Interviewer: The target is a bacterial GTP pyrophosphokinase: MLSKAIGIATNAFQGVIDAKGNPYIDHAMRVMSKMDTEEEKIIAVLHDVVEDTEMTLHELQEAGFSRTVLETIGMLTKKPDMKYFDYIEDIHSSELASKIKIAEIEDNQDIMRVRKMSFQTYTAAERVKKTLAILRDEGSGGKF

The starting nanobody, numbered sequentially along its chain, is: EVQLVESGGGLVQAGGSLRLSCVASGIGANLDSMAWYRQPPGNERDWVATIFQDSTYYADSVKGRFTVSRDNAKNTLYLQMNSLEPEDTATYYCWDLSRDIWGQGTLVTVSS

Modelled complex:
């Protein structure tokens, strides 16, 4: 299933770049490389496919991905009318989704330092700090 | 500015083998994140194989028959294709994932 996920992500992100000119597939592969299990790697490489391409959760279901994979990708896909911290609290309810989201944010921070790009605005930097504090707290998912 | 040039395509009979090359040139060229795609006549490009850092990944249709490799000293990516079938007929492209750069392609025709 991992090879299928990589093929799907590679096809879907073809020609897709972020606002800073970086290919999304490269980001997806880096986040995947930080994961430990095959299931985590599948979710990581596909994590933005539904949000950032025309690919749908239905198409991923037809490809044969597990309920856990589909549910976690669904949690990681922010709906347009959802408030940002409501989205983060939903992710925090899942240890698996939290792990993927933290790795995504860390990759974005690493690429900023490596390329010596201007950091985000003050407000954006504060949002990153608050997000990581929520996702990394001692009560992740099942602790309470 | 990185450029990719594929070569090694040609006509081969079913069951045969062929080795494709993709030479990367230009300042900053490297082979850390590379893929092979193919475009069958009249169809869209399909993913074939990826090499990312030290790991390799293959589409199910080519597993066990195709092997991606690289020679960093020559800045060359290879695709070894064995047990070729008529369905493998396509123009084959290499792609640098980190730079979003494509080669011109090399045609492979597999006759029955």

Every structure here is computed rather than measured, as is every verdict on whether an edit helps, harms or leaves binding alone.

What do F52->Y and Q53->Y do in the nanobody's CDR2?

Designer: They are predicted to be deleterious. Neither the start nor this mutant docks convincingly, so contacts cannot say why.

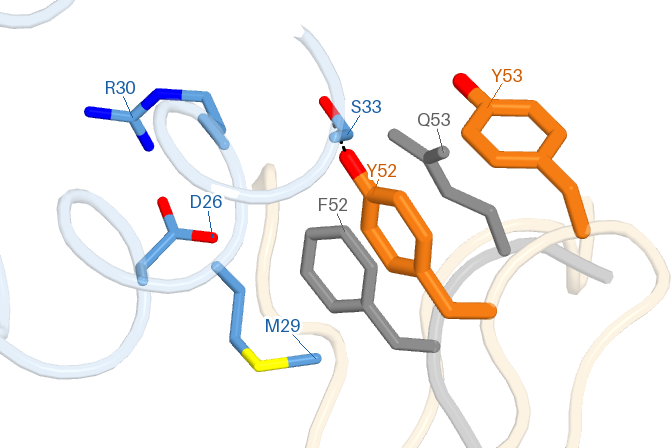
F52->Y and Q53->Y with target D26, M29, R30 and S33; old side chains are gray, new ones orange and target residues blue. Throughout, dashed lines are the polar contacts of just the one model drawn; the text follows the consensus of the predictions, so the two can differ.

Interviewer: And F52->V with Y57->T, also in CDR2?

Designer: Predicted affinity falls. Two aromatic rings give way to small branched side chains, but the placement remains too uncertain to interpret. The start is still the running best.

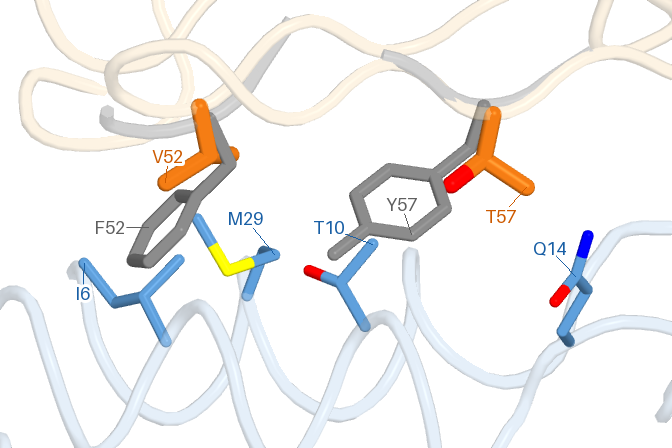
F52->V and Y57->T with target I6, T10, Q14 and M29, the old binder overlaid on the new pose.

Interviewer: What about L97->F and D100->N in CDR3?

Designer: Predicted affinity rises sharply, and both edits are kept. A credible complex appears, with binder F97 against target I25, D26 and M29, and binder N100 grazing target G15 and P23. The ring plausibly suits the nonpolar isoleucine and methionine, and shedding a negative charge may help too, but the effects cannot be separated.

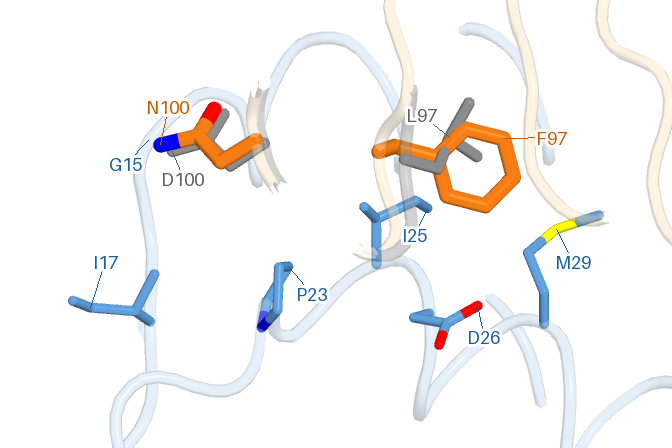
L97->F and D100->N with target G15, I17, P23, I25, D26 and M29.

Interviewer: How do Q53->R and D54->G fare in CDR2?

Designer: The pair is predicted to be beneficial and joins the running best. Binder Q53 only brushed target S33, whereas the arginine lies against target R30, despite their shared positive charge. Position 54 has no lasting contact either way, and binder Y37 loses a hydrogen bond to the backbone of target N11. These contacts do not readily explain the gain.

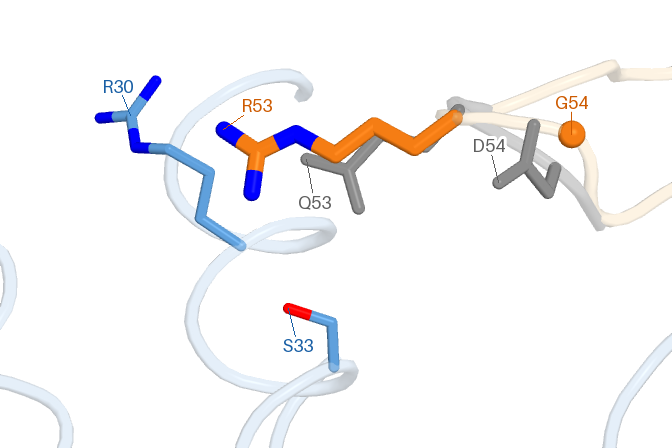
Q53->R and D54->G with target R30 and S33.

Interviewer: Suppose the edits are Y57->F and F97->S?

Designer: Predicted affinity falls steeply. At binder position 57, either ring touches target I6, M29 and M32. Position 97, however, trades its packing for a hydrogen bond to target D26, which also gains binder S98 as a partner and loses binder S33. I infer that these polar contacts cannot replace the ring.

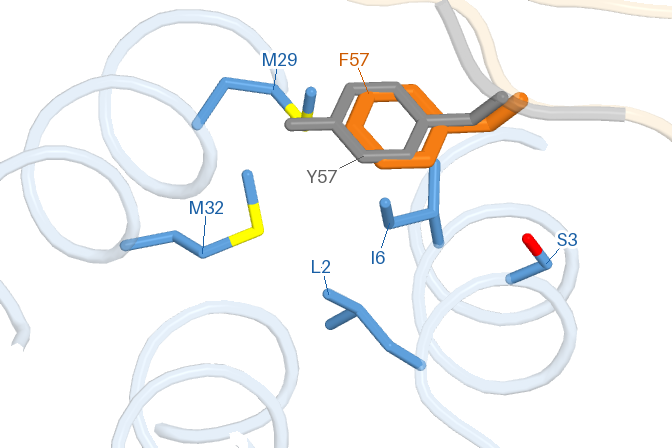
Y57->F with target L2, S3, I6, M29 and M32.

Interviewer: What happens with S33->G in CDR1, plus F52->Y?

Designer: This mutant is predicted to be deleterious. Glycine has no hydroxyl, so the hydrogen bond from binder position 33 to target D26 disappears. Binder F52 rested on target M29 and R30, while tyrosine keeps only M29. Contacts gained elsewhere, including binder R53 bonding to target S33, apparently do not compensate.

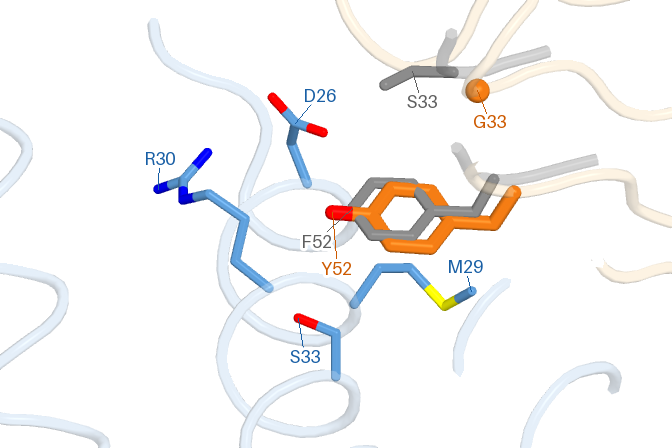
F52->Y and S33->G with target D26, M29, R30 and S33.

Interviewer: And F52->L with R53->Y?

Designer: There is a large fall in predicted affinity. Both original residues leaned on target R30, and the mutant has no dependable placement. Leucine may be a poor substitute for a flat ring there, though either edit could be responsible.

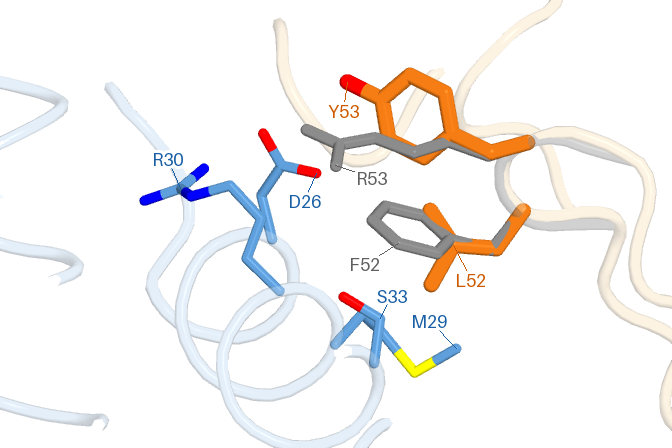
F52->L and R53->Y with target D26, M29, R30 and S33, the mutant overlaid on the earlier pose.

Interviewer: What if S33->G is paired with F52->I?

Designer: That is predicted to be strongly deleterious, and the docking becomes unreliable. The earlier glycine mutant, with tyrosine at binder position 52, stayed in place and lost less. This suggests that target M29 is better served by a ring than by a branched chain.

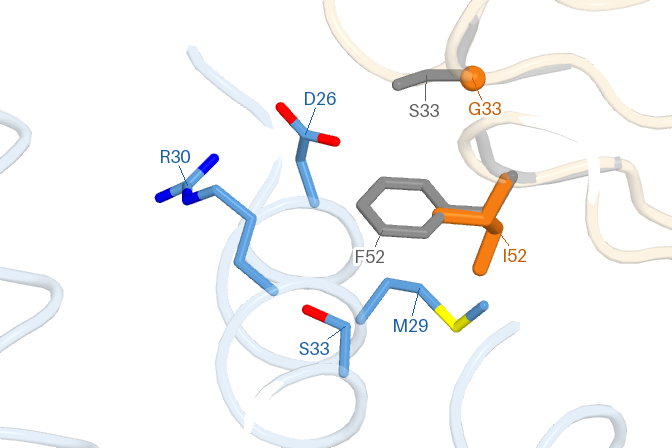
F52->I and S33->G with target D26, M29, R30 and S33, the mutant overlaid on the earlier pose.

Interviewer: How about R53->G and F97->L?

Designer: Predicted affinity falls a long way. Glycine gives up the contact with target R30, and leucine reaches only target I25, where phenylalanine also covered D26 and M29. Binder W95 leaves target Q14 as well. Being hydrophobic may not be enough at position 97, although the missing arginine clouds the comparison.

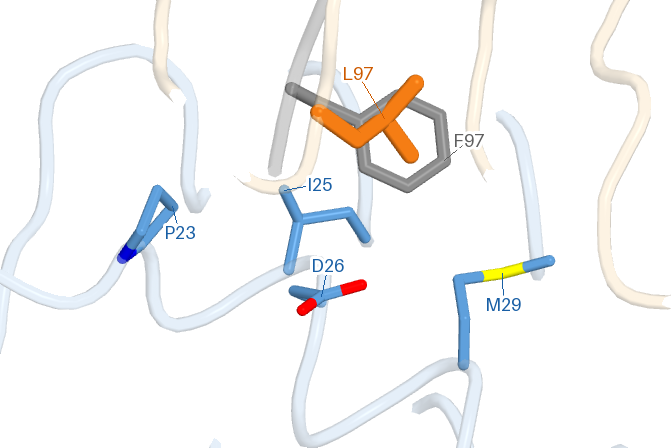
F97->L with target P23, I25, D26 and M29.

Interviewer: What comes of S33->D with W95->F in CDR3?

Designer: They are predicted to be highly deleterious. Aspartate replaces the hydrogen bond to target D26 with a neighbouring negative charge, which should repel it. Binder W95 lay against target T10 and Q14, and the smaller phenylalanine holds no persistent contact.

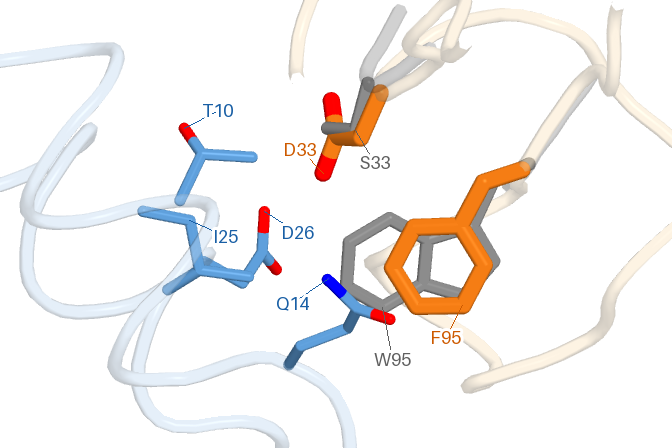
W95->F and S33->D with target T10, Q14, I25 and D26.

Interviewer: And S33->D alongside N100->S?

Designer: Again, predicted affinity falls sharply. Binder position 100 changes little, from skimming target I17 and P23 to skimming P23 alone. The aspartate once more faces target D26, now with binder W95 retained, so repulsion is the likelier cause.

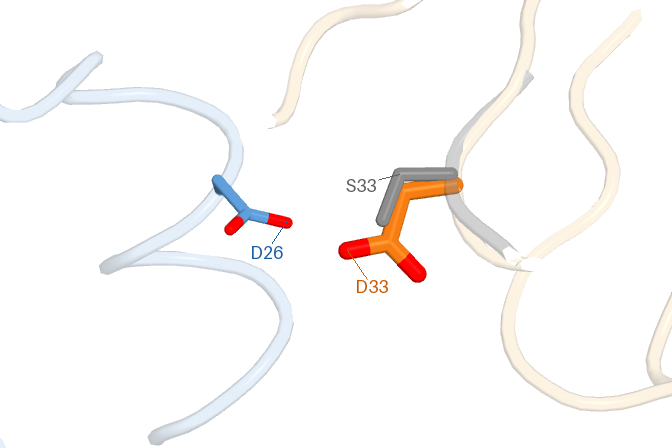
S33->D with target D26.

Interviewer: What do Y57->I and Y58->S do in CDR2?

Designer: The combination is predicted to be severely deleterious, leaving no trustworthy complex. Binder Y57 covered the nonpolar patch of target I6, M29 and M32, while binder Y58 merely grazed target S3. That makes the lost ring at 57 the stronger suspect.

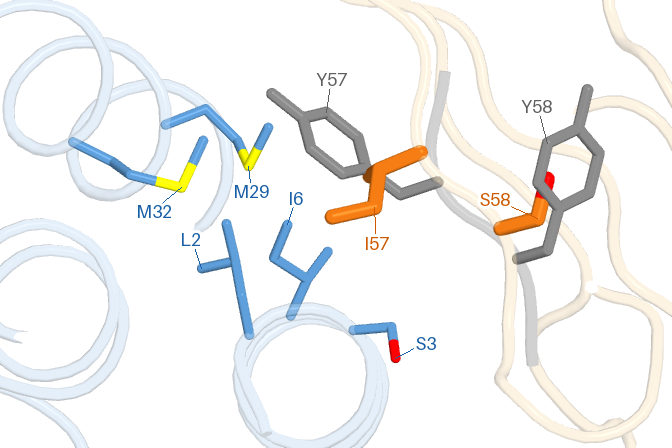
Y57->I and Y58->S with target L2, S3, I6, M29 and M32.

Interviewer: And F52->S with Y57->H?

Designer: Predicted affinity falls heavily, and the binder has no clear position. Both original rings touched target M29. A small serine and a more polar histidine are probably ill suited to that greasy surface.

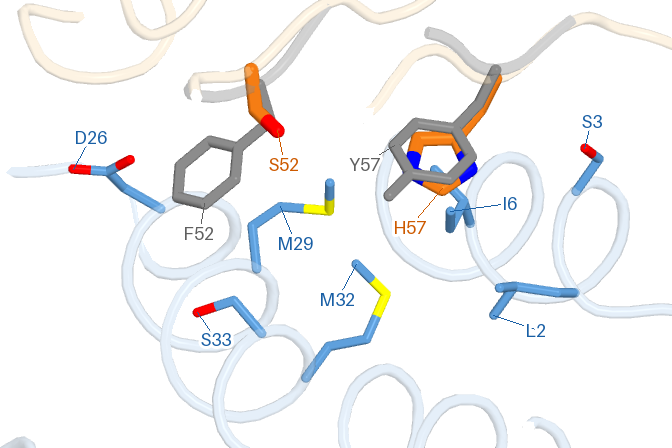
Y57->H and F52->S with target L2, S3, I6, D26, M29, M32 and S33, the mutant overlaid on the earlier pose.

Interviewer: How does Y57->F do with N100->F?

Designer: It is predicted to be deleterious. Binder F100 settles against target G15, I17 and P23, more contact than asparagine made, but binder F57 keeps only target I6 and lets go of M29 and M32. Extra contact in one loop does not guarantee a better design.

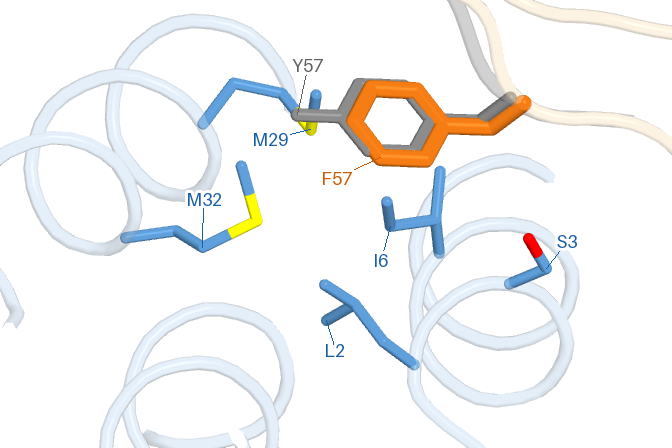
Y57->F with target L2, S3, I6, M29 and M32.

Interviewer: And Y57->F with Y58->V?

Designer: Predicted affinity rises, making this the running best. The ring at binder position 57 exchanges target M29 and M32 for L2 while keeping I6, nonpolar neighbours that suit phenylalanine. Binder V58 just brushes target S3, as tyrosine did. Since Y57->F also appears in two losing mutants, its accompanying edit seems to matter, but the contacts do not show how.

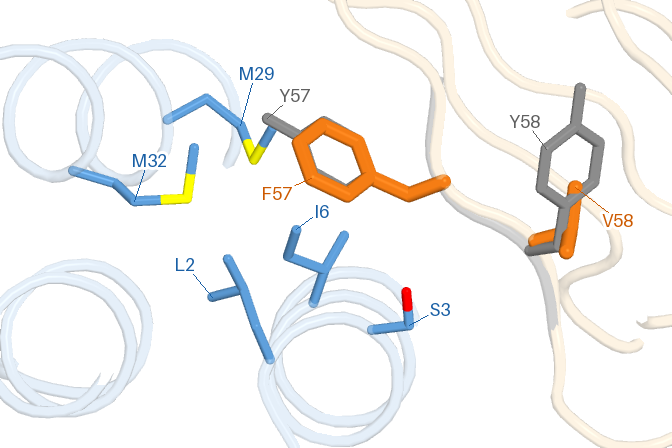
Y57->F and Y58->V with target L2, S3, I6, M29 and M32.

Interviewer: What about F57->Y, together with S98->L in CDR3?

Designer: Those edits are predicted to be deleterious. Tyrosine returns to target I6, M29 and M32 and leaves L2. Binder S98 lightly touched target N22, P23 and D26, whereas leucine presses on D26, an awkward partner for a nonpolar chain. Binder W95 also loses target I25, and binder N100 loses target P23, so the cause may be shared.

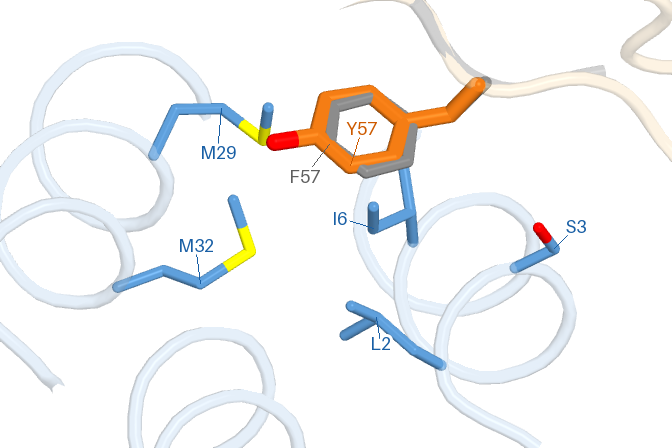
F57->Y with target L2, S3, I6, M29 and M32.

Interviewer: And F52->M with R99->K in CDR3?

Designer: Predicted affinity falls markedly, with no reliable docking. Binder R99 had no stable contact, and lysine preserves its charge. Suspicion therefore rests on flexible methionine replacing the ring against target M29 and R30.

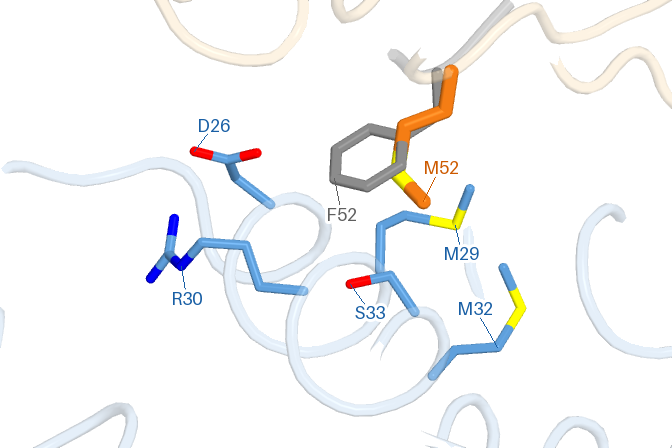
F52->M with target D26, M29, R30, M32 and S33.

Interviewer: What does W95->E do with R99->K?

Designer: The mutant is predicted to be strongly deleterious and cannot be placed with confidence. Binder W95 spanned target Q14, P23 and I25, a partly nonpolar surface that a charged glutamate probably covers badly. Because R99->K appears in both of these losing mutants, it cannot be cleared.

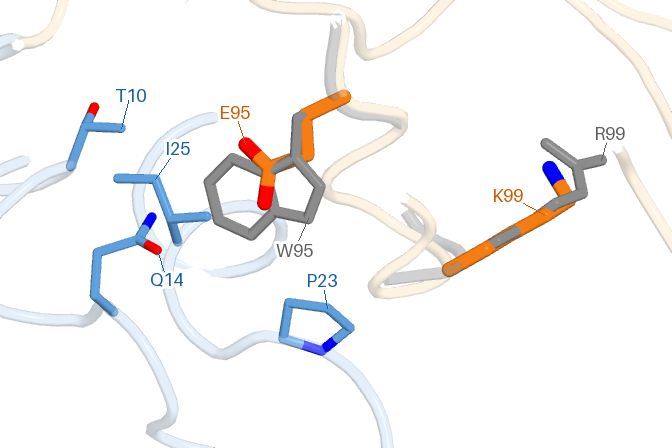
W95->E and R99->K with target T10, Q14, P23 and I25, the mutant overlaid on the earlier pose.

Interviewer: Which design comes out best overall?

Designer: The one carrying Q53->R, D54->G, Y57->F, Y58->V, L97->F and D100->N. Its modelled interface is confident, and its predicted affinity is far above that of the start.

Its sequence is: EVQLVESGGGLVQAGGSLRLSCVASGIGANLDSMAWYRQPPGNERDWVATIFRGSTFVADSVKGRFTVSRDNAKNTLYLQMNSLEPEDTATYYCWDFSRNIWGQGTLVTVSS

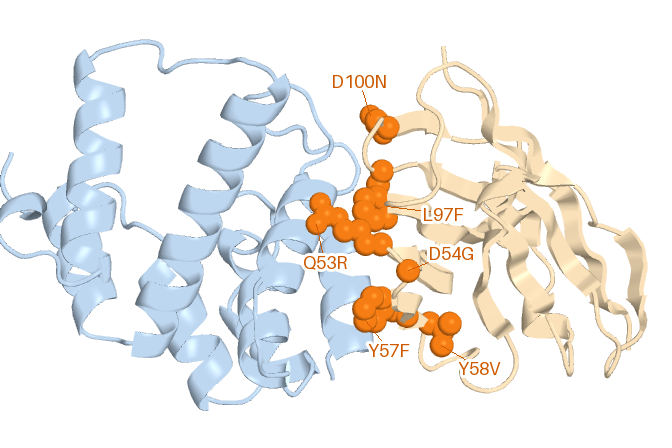
The whole final complex, with the target pale blue, the binder pale orange and side chains that differ from the start as orange spheres.

Interviewer: So what does this target want from a binder?

Designer: The predictions favor aromatic side chains over its largely helical surface: binder F52 on target M29 and R30, F57 on L2 and I6, W95 on Q14, P23 and I25, and F97 on I25, D26 and M29. They also favor a small, uncharged hydrogen-bond donor, binder S33, facing target D26.

The framework takes part too, although it is never varied. Binder Y37 hydrogen-bonds to target T10, N11 and Q14, and binder W47 lies on target S3, G7 and T10. At the edges, binder N100 meets target P23, and binder R53 is tolerated beside target R30.

The predictions disfavor a negative charge at binder position 33, aliphatic or small polar replacements for the rings, and bulky hydrophobic residues at 98 or 100. Every edit comes in a pair, so these preferences for individual positions remain inferences.